Biochemist: The target is a 3-keto-disaccharide hydrolase domain-containing protein, or possibly one domain of it: MYVDAAVSSFFKPISGRTDQAAGIIFRIQDKDNYYILRVNALEDNINLYKYVAGRRSLIKGVPVNVESGKWQELRVENTGNRIQGFLNGQMVVEATDDTFSAGGVGIWTKADSVTCFDNVQITAR

The starting antibody Fv, numbered sequentially along each chain, is: VH: QVQLVQSGAEVKKPGASVKVSCKASGYIDIYDNFVWVRQAPGQGLEWMGDLEPLHDSPFYSENFKGRVTMTRDTSTSTVYMELSSLRSEDTAVYYCARDRFLADAILHWGQGTLVTVSS VL: DIQMTQSPSSLSASVGDRVTITCQASQDINVGLSWYQQKPGKAPKLLIYYINKLKDGVPSRFSGSGSGQDYTLTISSLQPEDFATYYCLQLYGASWTFGQGTKLEIK

Structural biologist: Every structure and outcome here is computed rather than measured.

Biochemist: What does heavy Pro58Thr do? This CDR-H2 proline has no lasting contact with the target.

Structural biologist: The variant is superior by the score and becomes the current lead. Thr58 makes no lasting contact either, but heavy Ser57 gains a hydrogen bond to the target's Gly54 backbone, and heavy Tyr31 to target Trp108. Removing the rigid proline may let the loop settle differently.

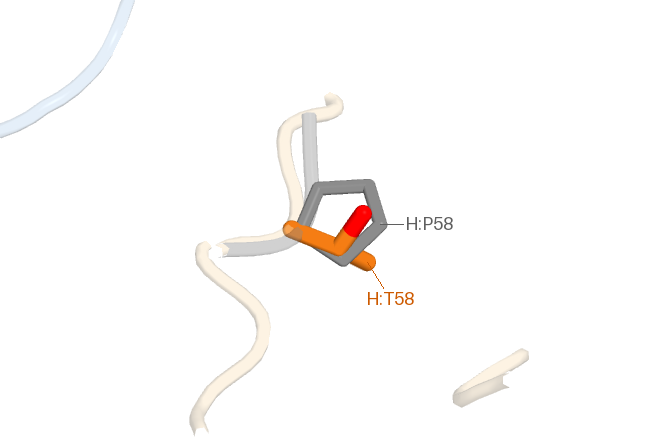
Heavy Pro58Thr, with the old side chain gray and the new one orange; target residues, blue in close-ups, are too distant to appear. The close-ups each come from a single predicted structure, whose polar contacts are dashed; the discussion ignores those that don't recur across predictions.

Biochemist: And light Asn30Leu, in CDR-L1? The asparagine rests against target Lys60 and hydrogen-bonds to the Gly61 backbone.

Structural biologist: It is expected to hurt badly. Leucine only grazes target Leu58, Ile59 and Lys60. It cannot hydrogen-bond to that strand's backbone, which probably costs the loop an anchor.

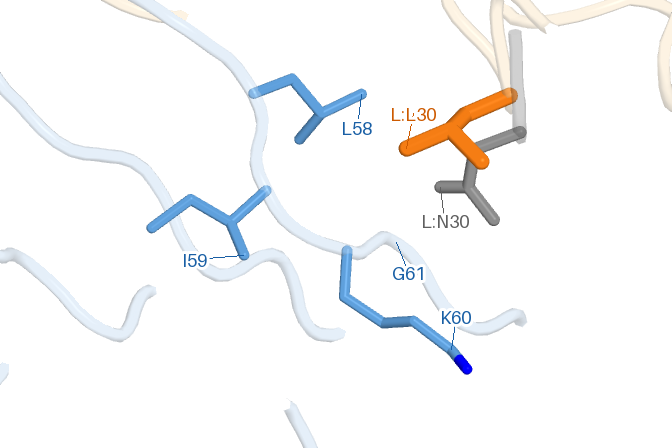
Light Asn30Leu beside target Leu58, Ile59, Lys60 and Gly61.

Biochemist: What about light Tyr50Asp, in CDR-L2? The tyrosine hydrogen-bonds to target Arg38, Asn47 and Tyr49 and leans on Glu43.

Structural biologist: That is predicted to destabilize the complex greatly. Aspartate bonds to target Asn45 instead, but seems too short for the old network, and puts a negative charge near Glu43.

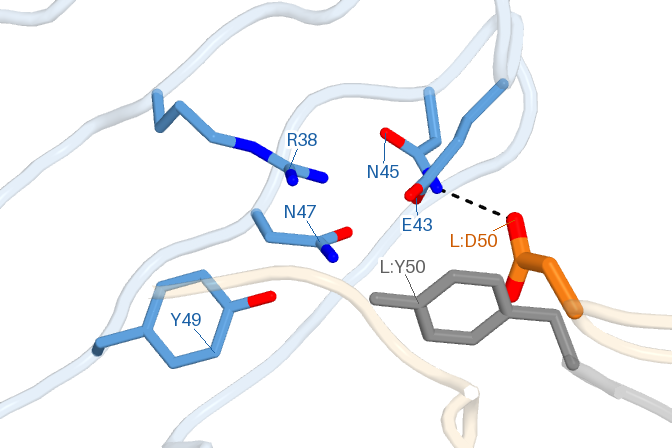
Light Tyr50Asp among target Arg38, Glu43, Asn45, Asn47 and Tyr49.

Biochemist: Suppose light Asn30, with its contacts to target Lys60 and Gly61, is changed by Asn30Phe.

Structural biologist: The variant underperforms in silico, though less severely than leucine did. The ring keeps contact with Lys60, perhaps softening the loss, but again the Gly61 hydrogen bond is gone.

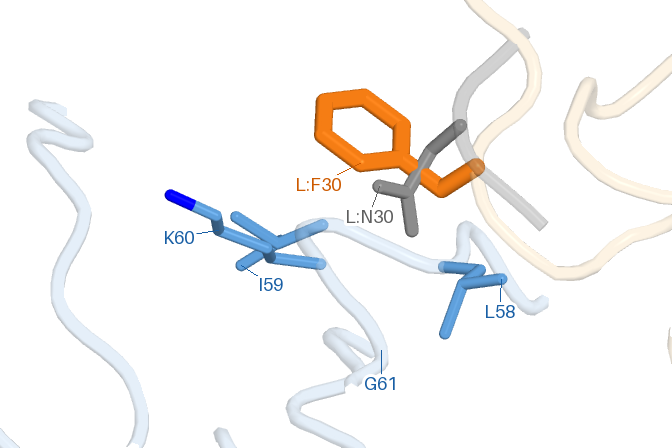
Light Asn30Phe beside target Leu58, Ile59, Lys60 and Gly61.

Biochemist: Heavy Phe59, in CDR-H2, lies against target Arg55. How does Phe59Trp fare?

Structural biologist: It is inferior by the score. Tryptophan touches both Arg55 and Gly54, while heavy Ser57 loses its packing against Gly54, and heavy Arg100 and Ala103 lose backbone hydrogen bonds to target Arg56. The larger ring may crowd its neighbors.

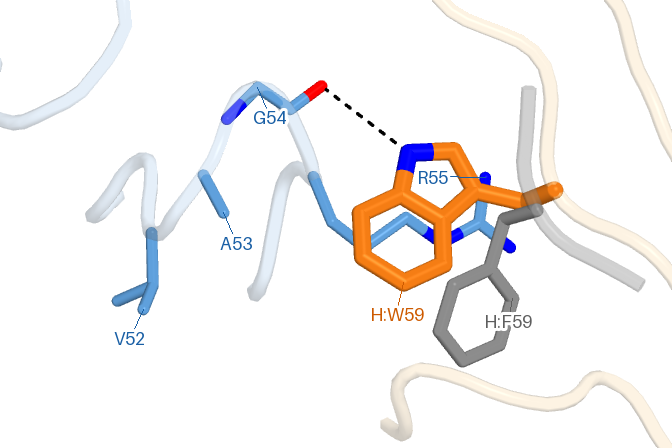
Heavy Phe59Trp near target Gly54 and Arg55.

Biochemist: What happens with heavy Leu102Gly, in CDR-H3? The leucine nestles among target Ile36, Arg38, Tyr49 and Trp108, its backbone bonding to Arg38 and Tyr49.

Structural biologist: We expect a weaker binder. The glycine backbone bonds to target Asn47 and Tyr49, but the side-chain packing vanishes, probably leaving a largely hydrophobic pocket unfilled.

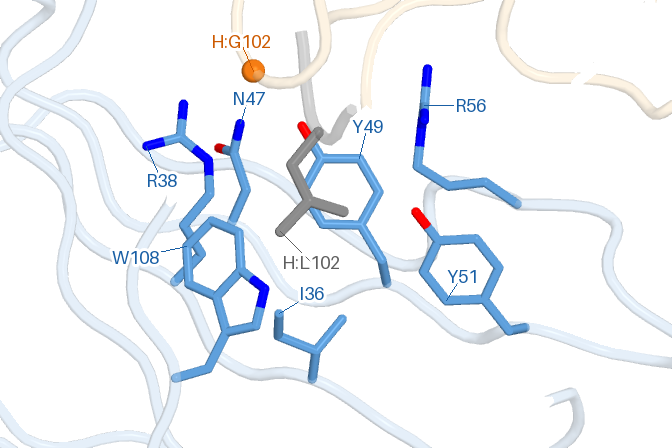
Heavy Leu102Gly with target Ile36, Arg38, Asn47, Tyr49 and Trp108.

Biochemist: And heavy Glu52Tyr, in CDR-H2, where the glutamate touches and hydrogen-bonds to target Tyr51?

Structural biologist: This edit is expected to hurt. The new ring contacts target Tyr51, Arg55 and Arg56 and bonds to Arg55, but the Tyr51 hydrogen bond goes. An acid may simply suit these arginine-rich surroundings better.

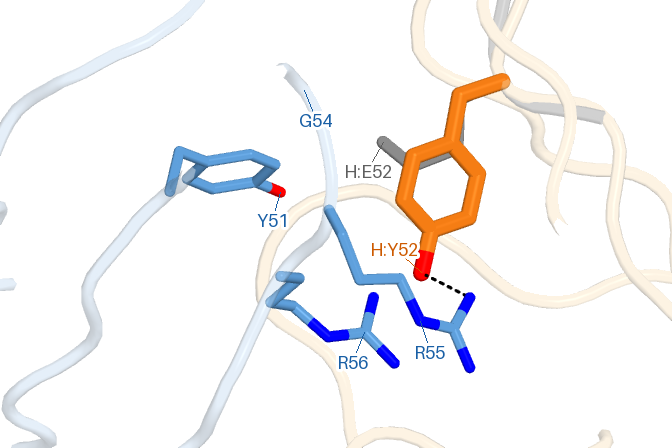
Heavy Glu52Tyr near target Tyr51, Arg55 and Arg56.

Biochemist: Light Tyr92, in CDR-L3, sits against target Leu58. What does Tyr92Lys do?

Structural biologist: It outperforms the current lead in silico and takes its place, keeping heavy Thr58. Lysine retains the packing and adds hydrogen bonding to the Leu58 backbone, including a backbone-to-backbone link. A slimmer, flexible side chain may let the loop approach that strand more closely.

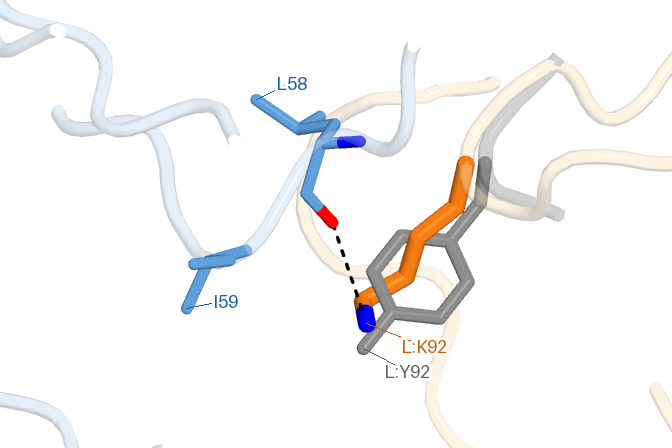
Light Tyr92Lys beside target Leu58 and Ile59.

Biochemist: What about heavy Arg100Asn, in CDR-H3? The arginine forms a salt bridge with target Asp19 and a backbone bond to Arg56, but sits near the like charge of Lys110.

Structural biologist: The edit is predicted to destabilize the complex. Asparagine merely brushes Lys110, and heavy Phe101 loses its backbone bond to that residue. The lost interactions apparently outweigh any relief from repulsion.

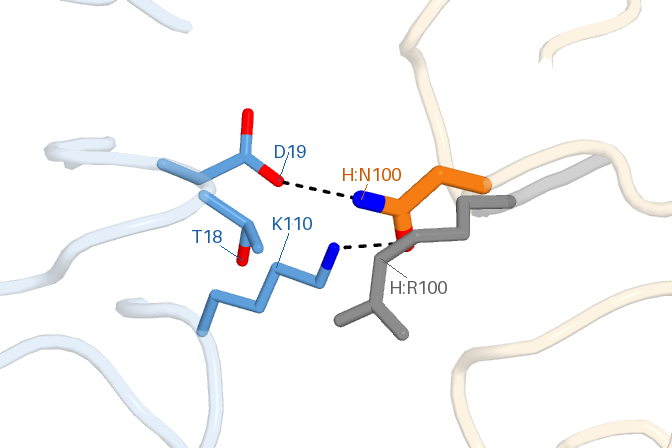
Heavy Arg100Asn near target Asp19 and Lys110.

Biochemist: Returning to heavy Phe59 and its contact with target Arg55, how about Phe59Tyr?

Structural biologist: It is about level by the score, so the current lead stands. Tyrosine lies against Arg55 just as phenylalanine does. There seems to be room for a hydroxyl, though not comfortably for tryptophan's bulk.

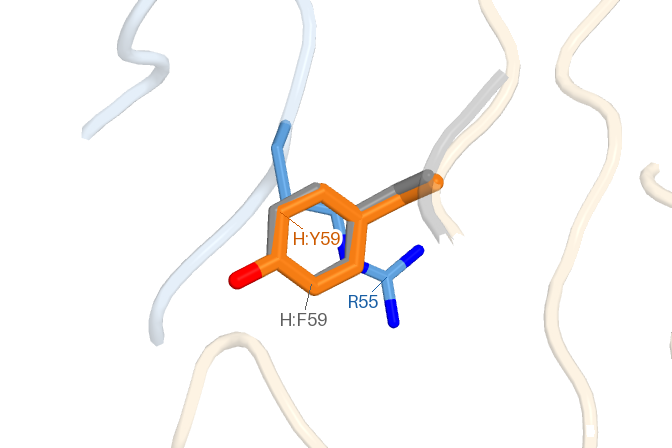
Heavy Phe59Tyr against target Arg55.

Biochemist: Heavy Asn33, in CDR-H1, only skims target Arg56. What comes of Asn33Leu?

Structural biologist: The variant is expected to be a much weaker binder. Leucine hardly reaches Arg56 either, so direct contacts don't explain it. Heavy Glu52 loses a salt bridge with target Arg55, and heavy Asp50 its packing there, hinting that the asparagine supports these neighbors.

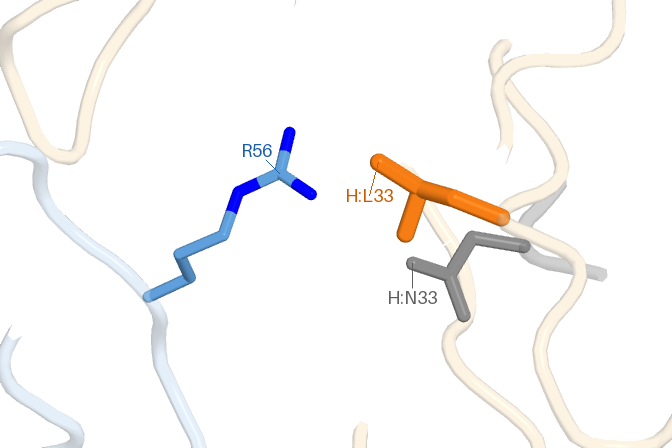
Heavy Asn33Leu near target Arg56.

Biochemist: And light Trp96Asn, in CDR-L3, where the ring rests on target Arg55?

Structural biologist: It performs about the same in silico and isn't kept. Asparagine hydrogen-bonds to target Arg56, as does the backbone of light Gly93, plausibly offsetting the lost packing.

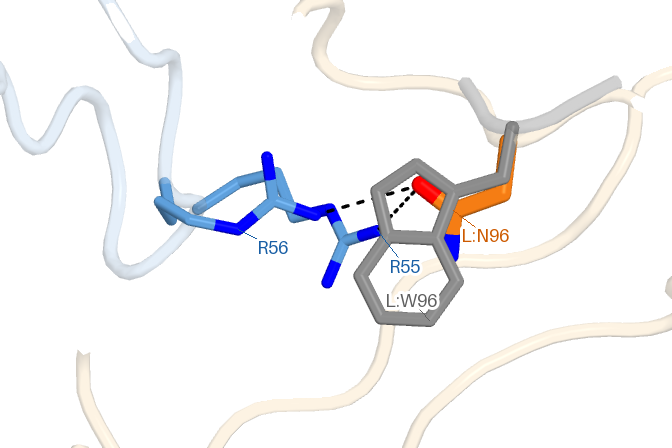
Light Trp96Asn near target Arg55 and Arg56.

Biochemist: Light Val31, in CDR-L1, presses against target Gly61. What does Val31Ser do?

Structural biologist: That variant is far inferior by the score. Serine makes only glancing contact with target Asn47, Leu58 and Gly61, and heavy Asp104 loses its hold on target Arg56. Valine's branched, nonpolar shape may help seat both chains.

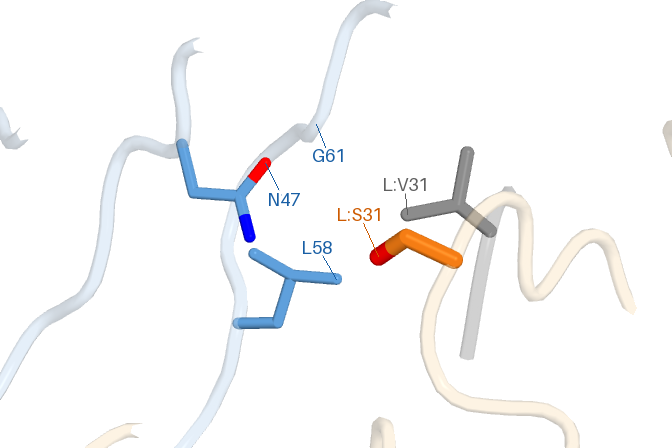
Light Val31Ser near target Asn47, Leu58 and Gly61.

Biochemist: How about heavy Tyr31Asp, in CDR-H1? The tyrosine now lies along target Lys110 and Ala111.

Structural biologist: It is expected neither to help nor to hurt, and is set aside. Aspartate bonds to the Ala111 backbone, and heavy Tyr27 picks up target Arg17 and Thr18, perhaps compensating for the ring.

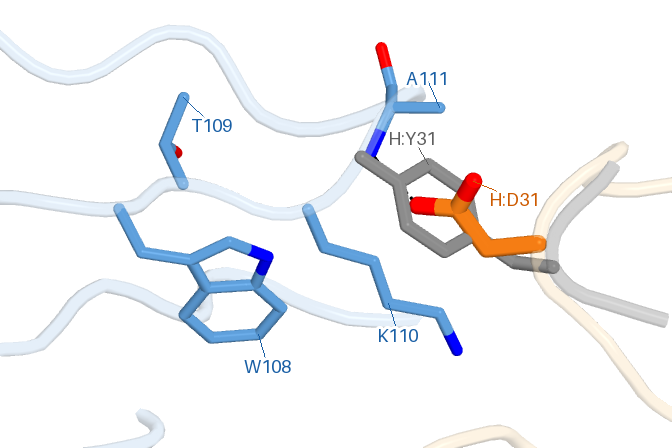
Heavy Tyr31Asp near target Lys110 and Ala111.

Biochemist: And heavy Asp104Asn, in CDR-H3? The aspartate touches and hydrogen-bonds to target Tyr49 and forms a salt bridge with Arg56.

Structural biologist: Predicted stability is about unchanged, so the current lead stays. Asparagine gives up the salt bridge but bonds to target Glu43 and Tyr49, while light Tyr50 rearranges its contacts. The charge here appears dispensable.

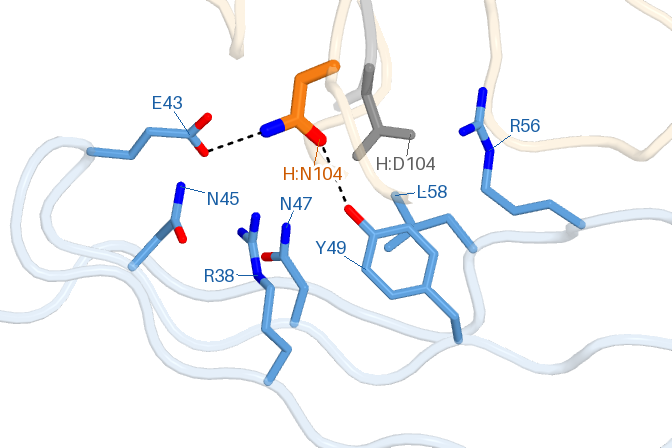
Heavy Asp104Asn near target Glu43, Tyr49 and Arg56.

Biochemist: Which design comes out best overall?

Structural biologist: The one carrying heavy Pro58Thr and light Tyr92Lys. It is far superior to the start by the score, and its interface is predicted with confidence: VH: QVQLVQSGAEVKKPGASVKVSCKASGYIDIYDNFVWVRQAPGQGLEWMGDLEPLHDSTFYSENFKGRVTMTRDTSTSTVYMELSSLRSEDTAVYYCARDRFLADAILHWGQGTLVTVSS VL: DIQMTQSPSSLSASVGDRVTITCQASQDINVGLSWYQQKPGKAPKLLIYYINKLKDGVPSRFSGSGSGQDYTLTISSLQPEDFATYYCLQLKGASWTFGQGTKLEIK

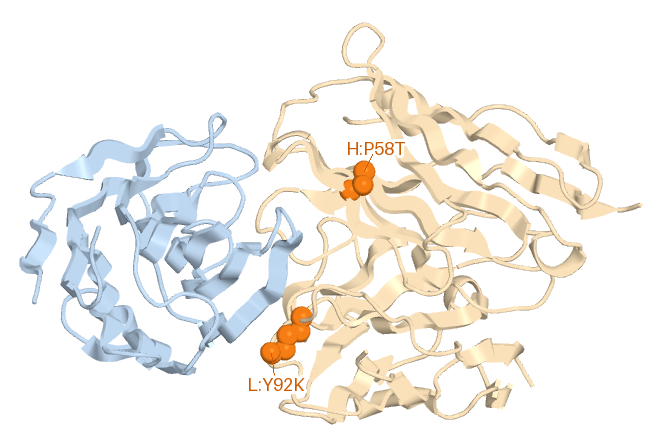
The final complex, with the target pale blue, the binder pale orange and the changed side chains as orange spheres.

Biochemist: So what does this target want from a binder?

Structural biologist: The predictions favor a hydrophobic side chain at heavy 102, filling the pocket by target Ile36 and Trp108, and a tyrosine at light 50, reaching target Arg38, Asn47 and Tyr49. Along the target strand from Leu58 to Gly61, they favor backbone hydrogen bonding by light Asn30 and Lys92, with nonpolar packing from light Val31. Around target Arg55 and Arg56, they favor heavy Glu52, the polar heavy Asn33, and phenylalanine or tyrosine at heavy 59, with threonine over proline at heavy 58. Heavy Arg100 is best kept for target Asp19.

Heavy 31, heavy 104 and light 96 each tolerate the polar replacement tried. The predictions argue against hydrophobic replacements for light Asn30 or heavy Asn33, an acid at light 50, bulkier rings at heavy 52 or 59, and shrinking heavy Leu102 or light Val31.